Biochemist: The target is parvalbumin alpha from Latimeria chalumnae: TKKMSEILKAEDIDKALNTFKEAGSFDHHKFFNLVGLKGKPDDTLKEVFGILDQDKSGYIEEEELKFVLKGFAAGGRELTANETKALLKAGDQDGDDKIGVDEFTNLVKAA

The starting design is a 68-residue minibinder: SHHLSKAEQEERRLARIARLKQKFTNYMTILRYLLQNTAESDQDAQDRMRFIRSFLVVMKARIEELEQ

Co-folded model of the target and the binder:
């Protein structure tokens, strides 16, 4: 299984996670920029989604979003309930409480 | 949505329960595979199993809440 550090620079991952290490501080706009996702082609964004979608179902549930930073590196913290809901609201265009691959790519591009 | 009927709200709730139960099964299957097919020294696999166990706890709690 491909690791996130094979797609994004490990240095960028570490910097992004450290920047938001304080609970409640997460800002997905800044995170996606720092981690190196802004401006990547769609195929790369889909690869990243595939790593986050660990059961390969094609969508990420709110309950999985809580752990999204751990998908970038094992040392990533859990998001708070408020951070998780804010991220879901930002990405869940259909209102079905889950994020598909197209919603994820749109979320990154709009950041 | 302010346009959802009571029946539509219930349908969405049941669909979410079904999706979460399927994800729980998916992650249980992956966890069983990792336990059977990876060495204890494989740190990446051990990290992944730890995350899956955390997902399972959260999903079970949510399913129980939604079924209340």
């Amino acid at each position: 299984t491909k690791k996130m550090s094979e797609i994004l620079k490990a240095e960028d991952i570490d910097k992004a996670l450290n920047t938001f290490k304080e609970a409640g501080s997460f800002d997905h706009h800044k995170f996606f920029n720092l981690v190196g996702l802004k401006g990547k082609p769609d195929d790369t964004l889909k690869e990243v989604f595939g790593i986050l979608d660990q059961d390969k179902s094609g969508y990420i549930e709110e309950e999985e979003l809580k752990f999204v930073l751990k998908g970038f590196a094992a040392g990533g913290r859990e998001l708070t309930a408020n951070e998780t809901k804010a991220l879901l609201k930002a990405g869940d265009q259909d209102g079905d409480d889950k994020i598909g691959v197209d919603e994820f790519t749109n979320l990154v591009k709009a950041a | 949505s302010h346009h959802l009927s009571k029946a539509e709200q219930e349908e969405r709730r049941l669909a979410r329960i079904a999706r979460l139960k399927q994800k729980f099964t998916n992650y249980m299957t992956i966890l069983r595979y990792l336990l059977q097919n990876t060495a204890e020294s494989d740190q990446d696999a051990q990290d992944r199993m730890r995350f899956i166990r955390s997902f399972l706890v959260v999903m079970k709690a949510r399913i129980e809440e939604l079924e209340q």

Where do they meet?

Structural biologist: Two binder helices cover a largely acidic site. On the target, it runs from the Asp53 to Ser57 loop, through Tyr59 and Glu61, into a helix bearing Glu62, Glu63, Glu64, Phe67 and Lys70. Lys3, Ala74 and Asp94 to Lys98 complete it. All structures and outcomes here are computed, not measured.

Biochemist: Relative to the starting design, our running best, would p.Lys23Gln be expected to raise or lower binding?

Structural biologist: Lower it, most likely, and sharply. Lys23, on the binder's first helix, forms salt bridges with target Asp55 and Glu64 and hydrogen bonds to Ser57 and the Tyr59 backbone. Glutamine yields no reliable bound model, suggesting that this acidic pocket needs a positive charge.

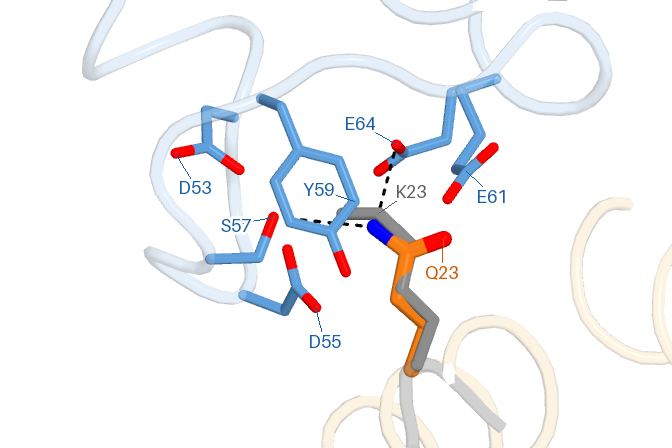
Binder p.Lys23Gln, with the old side chain gray, the new one orange, and target residues including Asp55 and Glu64 blue. Only one of the repeated predictions is pictured each time, with dashes for its possible hydrogen bonds; the discussion ignores those that don't recur across predictions.

Biochemist: Would p.Arg48Asn help or hurt the interaction?

Structural biologist: Neither, really, as predicted. Arg48, on the binder's second helix, hydrogen bonds to the backbone of target Gln54. The shorter asparagine only grazes that residue, so the bond seems dispensable.

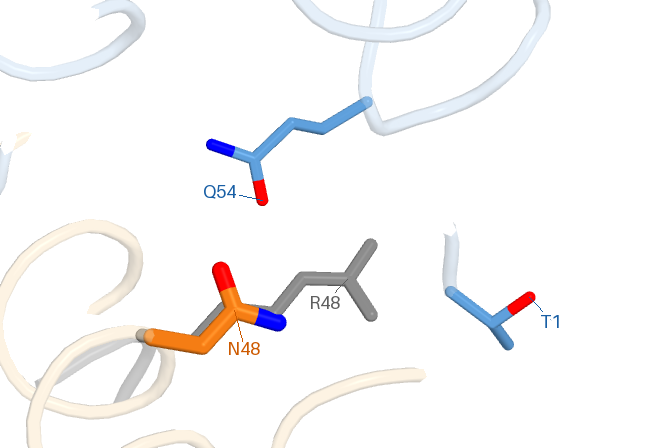
Binder p.Arg48Asn with target Thr1 and Gln54.

Biochemist: Does p.Ile30Val help or hurt?

Structural biologist: It hurts predicted binding. Ile30, on the binder's first helix, rests against target Asp55. Valine, a carbon smaller, makes no lasting contact, probably for lack of reach.

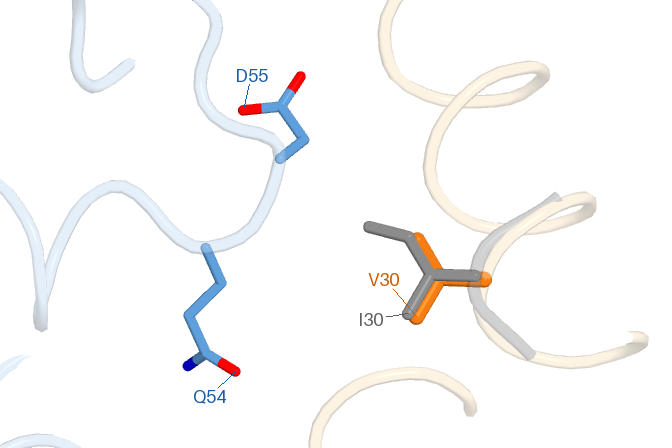
Binder p.Ile30Val with target Gln54 and Asp55.

Biochemist: Explain whether the candidate with p.Lys23Glu and p.Tyr27Met gains or loses affinity.

Structural biologist: It loses a great deal of predicted affinity, and no dependable complex emerges. Glutamate would face the target carboxylates that binder Lys23 pairs with. Methionine lacks the hydroxyl with which binder Tyr27, a helical turn away, bonds to target Glu64. Either substitution could contribute.

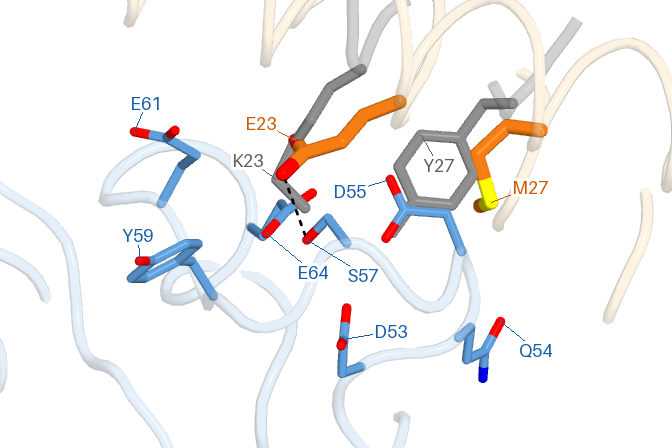
Binder p.Lys23Glu and p.Tyr27Met with target residues including Gln54, Asp55 and Glu64.

Biochemist: What consequence does p.Tyr27Arg have for binding?

Structural biologist: Modelled binding becomes weaker. The tyrosine lies against target Gln54 and Asp55 while bonding to Glu64. Arginine keeps the Gln54 contact and forms salt bridges with both acids, but binder Ser54 and Val58 lose their contacts with target Phe67 and Glu63, respectively. The ring may seat the helices in a way that added charge cannot.

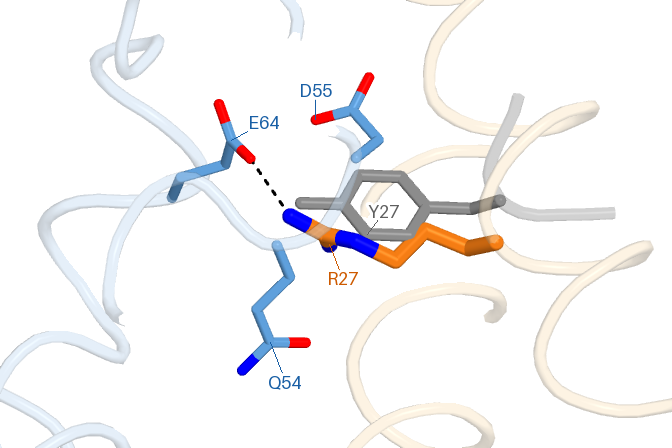
Binder p.Tyr27Arg with target Gln54, Asp55 and Glu64.

Biochemist: Is p.Arg19His an upgrade over the running best?

Structural biologist: No, it's a large predicted downgrade. Arg19, on the binder's first helix, lies against target Tyr59 and Lys98, pairs with Glu61 and hydrogen bonds to the Asp96 backbone. With histidine, the binder's placement is uncertain. A short, mostly neutral ring probably cannot span those partners.

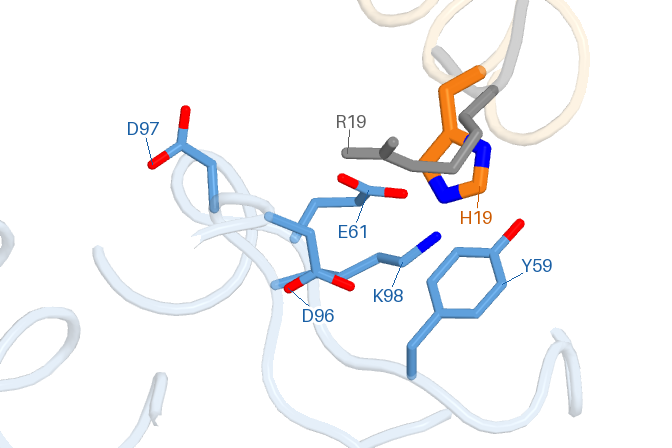
Binder p.Arg19His with target residues including Tyr59, Glu61 and Asp96.

Biochemist: Would p.Arg16Glu with p.Leu20Val be expected to raise or lower binding?

Structural biologist: Lower it, most likely by a lot. On the binder's first helix, Arg16 forms salt bridges with target Glu62, Glu63 and Asp97, while binder Leu20 covers target Glu61 and Glu63. Glutamate puts a like charge near Glu63, which valine scarcely reaches. Binder Arg12 and Arg19 also lose contacts, and the blame cannot be divided between the substitutions.

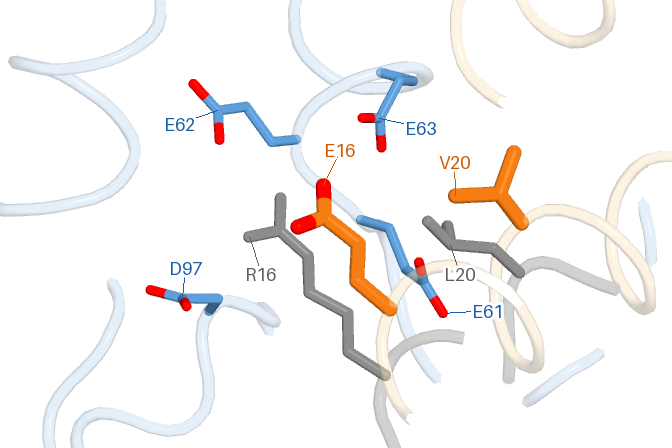
Binder p.Arg16Glu and p.Leu20Val with target Glu61, Glu62, Glu63 and Asp97.

Biochemist: Would p.Arg12Tyr help or hurt the interaction?

Structural biologist: Neither, really, in the model. Arg12, early in the binder's first helix, hydrogen bonds to the backbone of target Gly95. Tyrosine instead leans on target Asp96 and bonds to Asp97, apparently an even trade.

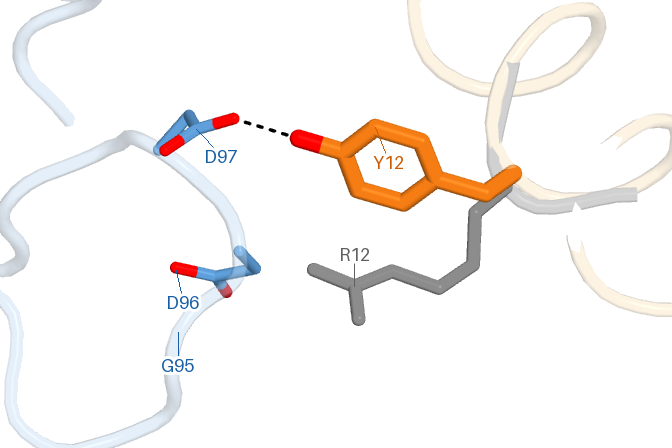
Binder p.Arg12Tyr with target Gly95, Asp96 and Asp97.

Biochemist: Does p.Arg62Ile help or hurt?

Structural biologist: Neither, by prediction. Arg62, on the binder's second helix, forms a salt bridge with target Glu63, which isoleucine only brushes. Other contacts shift: target Lys3 pairs with binder Asp47 instead of Asp44, and target Gln54 bonds to binder Ser54 instead of Arg48. Such rearrangement may cushion the loss.

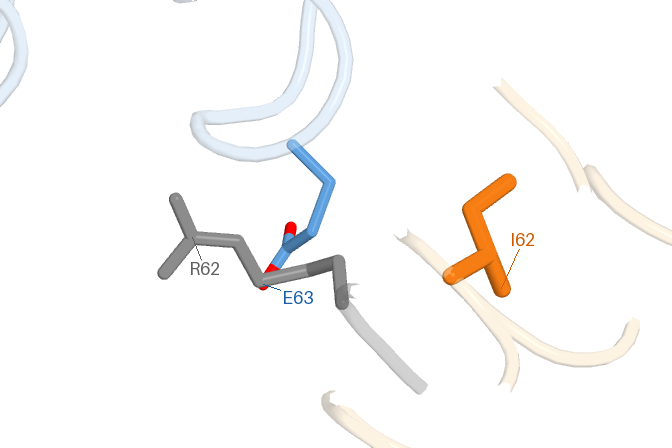
Binder p.Arg62Ile with target Glu63, the old binder superimposed on the new pose.

Biochemist: Explain whether the candidate with p.Arg16Glu and p.Asp47Ala gains or loses affinity.

Structural biologist: It loses much of its computed affinity, with no trustworthy bound arrangement. Asp47, on the binder's second helix, merely rests on target Ala74, whereas binder Arg16 pairs with a cluster of target acids. Charge reversal is the likelier cause, although neither substitution is seen alone.

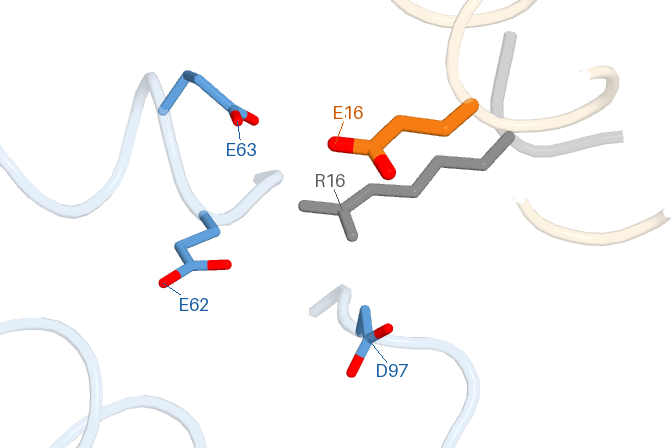
Binder p.Arg16Glu with target Glu62, Glu63 and Asp97.

Biochemist: What consequence does p.Arg19Lys have?

Structural biologist: Predicted binding becomes far weaker. Lysine keeps the bond to the backbone of target Asp96 but loses the Glu61 salt bridge and the packing against Tyr59 and Lys98. Binder Arg12, Leu20 and Ser54 lose contacts too. Together with histidine, this suggests that the position needs arginine's reach and flat guanidinium group as well as its charge.

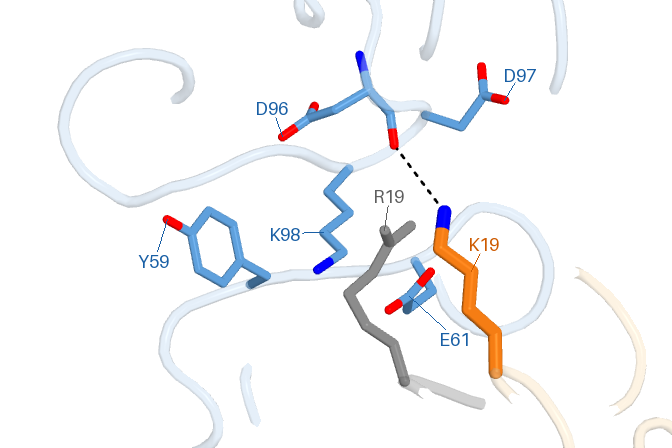
Binder p.Arg19Lys with target residues including Tyr59, Glu61, Asp96 and Lys98.

Biochemist: Is p.Lys23Glu alone an upgrade?

Structural biologist: No, it's a steep predicted downgrade, even with binder Tyr27 intact. The binder finds no convincing placement, plausibly because target Asp55 and Glu64 repel glutamate where they attract lysine. The starting design remains the running best.

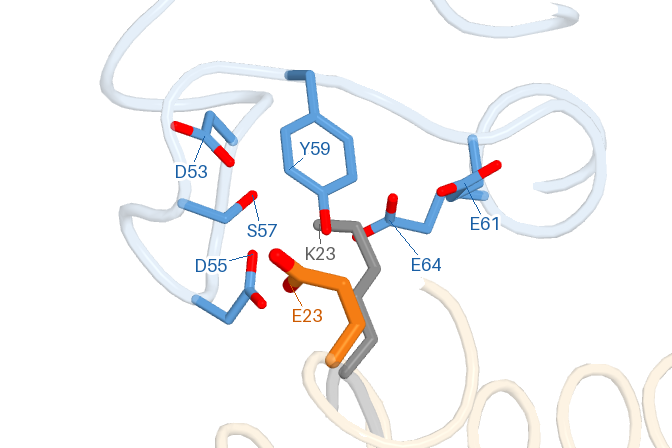
Binder p.Lys23Glu, superimposed on the earlier design's pose, with target residues including Asp55 and Glu64.

Biochemist: Would p.Arg48Gln with p.Val58Ala be expected to raise or lower binding?

Structural biologist: Raise it, most likely, and both substitutions enter the running best. Binder Gln48 hydrogen bonds to target Gln54, replacing arginine's bond to its backbone. Further along the second helix, alanine keeps valine's contact with target Glu63 but gives up Phe67, and binder Phe51 now reaches target Gly71. Smaller side chains may let this helix settle better, but neither substitution can take the credit alone.

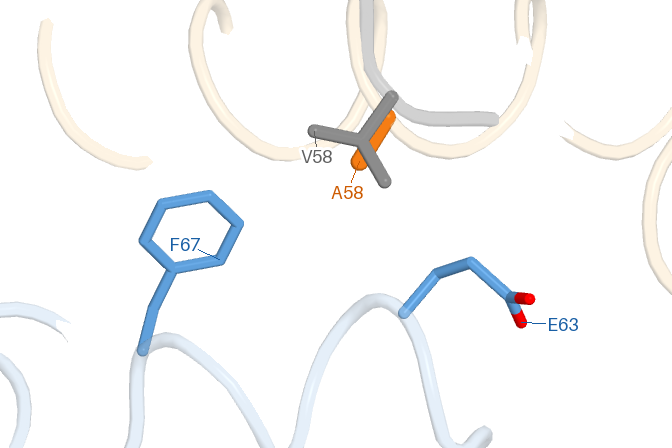
Binder p.Val58Ala with target Glu63 and Phe67.

Biochemist: Would p.Asp47Tyr with p.Ala58Met help or hurt?

Structural biologist: Hurt, and badly, the prediction says. Tyrosine keeps the contact with target Ala74 and adds a hydrogen bond to its backbone. Methionine extends beyond target Glu63 to Lys66 and Phe67, while binder Phe51 loses target Gly71. These contacts don't explain so large a drop, though added bulk is a possible cause.

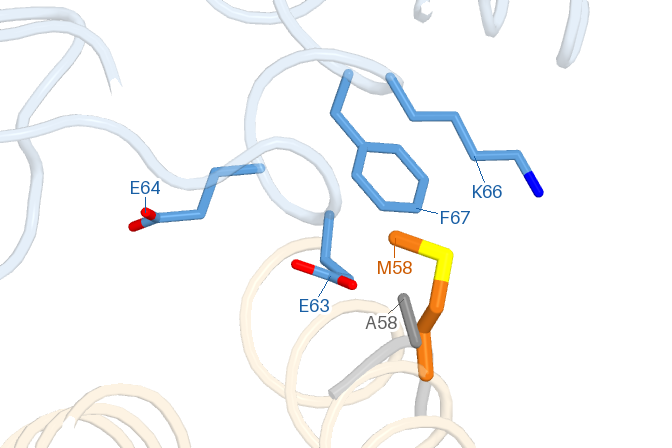
Binder p.Ala58Met with target Glu63, Glu64, Lys66 and Phe67.

Biochemist: Does p.Phe51Leu help or hurt?

Structural biologist: It helps predicted binding, and this candidate becomes the running best. Phe51, on the binder's second helix, touches target Gln54, Phe67, Lys70 and Gly71, while leucine keeps only Phe67 and Lys70. The contacts alone don't account for the gain, but a smaller hydrophobic side chain may fit this patch more comfortably.

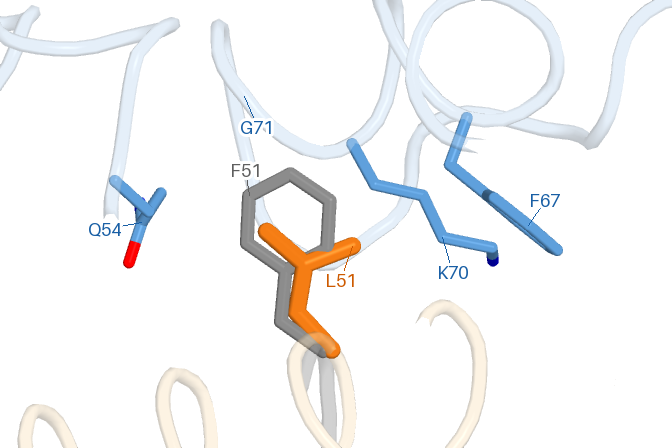
Binder p.Phe51Leu with target Gln54, Phe67, Lys70 and Gly71.

Biochemist: Explain whether the candidate with p.Arg12Val and p.Leu20Lys gains or loses affinity.

Structural biologist: It loses predicted affinity heavily, and its bound structure is uncertain. Valine cannot make arginine's hydrogen bond to target Gly95, and lysine replaces the leucine lying across target Glu61 and Glu63. Since binder position 12 tolerates tyrosine, I suspect the lysine despite its acidic neighbours, but valine may also be at fault.

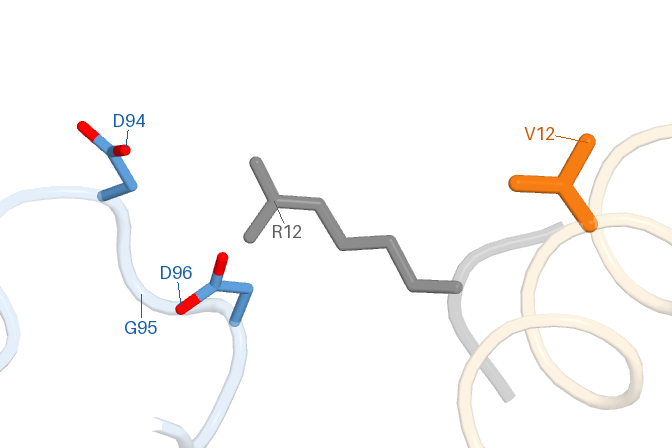
Binder p.Arg12Val, superimposed on the earlier design's pose, with target Asp94, Gly95 and Asp96.

Biochemist: Which candidate ranks best overall?

Structural biologist: The one carrying p.Arg48Gln, p.Phe51Leu and p.Val58Ala, which has a confidently modelled interface and is predicted to bind far better than the start: SHHLSKAEQEERRLARIARLKQKFTNYMTILRYLLQNTAESDQDAQDQMRLIRSFLVAMKARIEELEQ

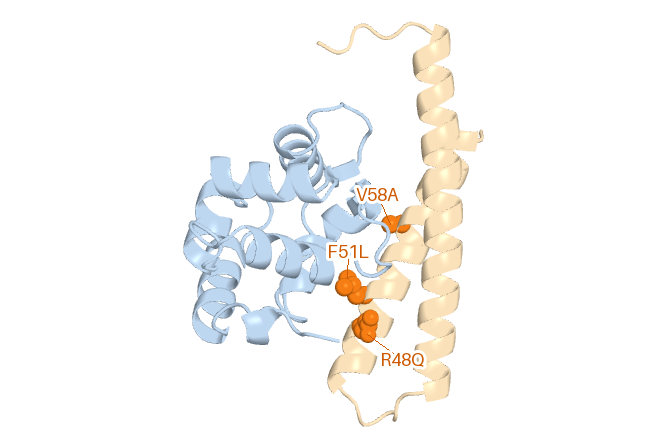
The final complex, with the target pale blue, the binder pale orange and side chains that differ from the start as orange spheres.

Biochemist: What does this target want from a binder?

Structural biologist: On the binder's first helix, the predictions favor specific positive side chains: lysine at 23 for the pocket around target Asp55 and Glu64, arginine at 19 to span target Glu61 and Asp96, and probably arginine at 16. Around them, they favor packing from binder Tyr27, Ile30 and, less certainly, Leu20.

On the second helix, they favor modest size: leucine at 51 against target Phe67 and Lys70, and glutamine at 48 together with alanine at 58. Binder positions 12, 48 and 62 each tolerate some change.

They disfavor acids at binder positions 23 and probably 16, shorter replacements at 19 or 30, and combined bulk at 47 and 58. Even on this acidic site, extra positive charge is not automatically favored, as arginine at 27 shows.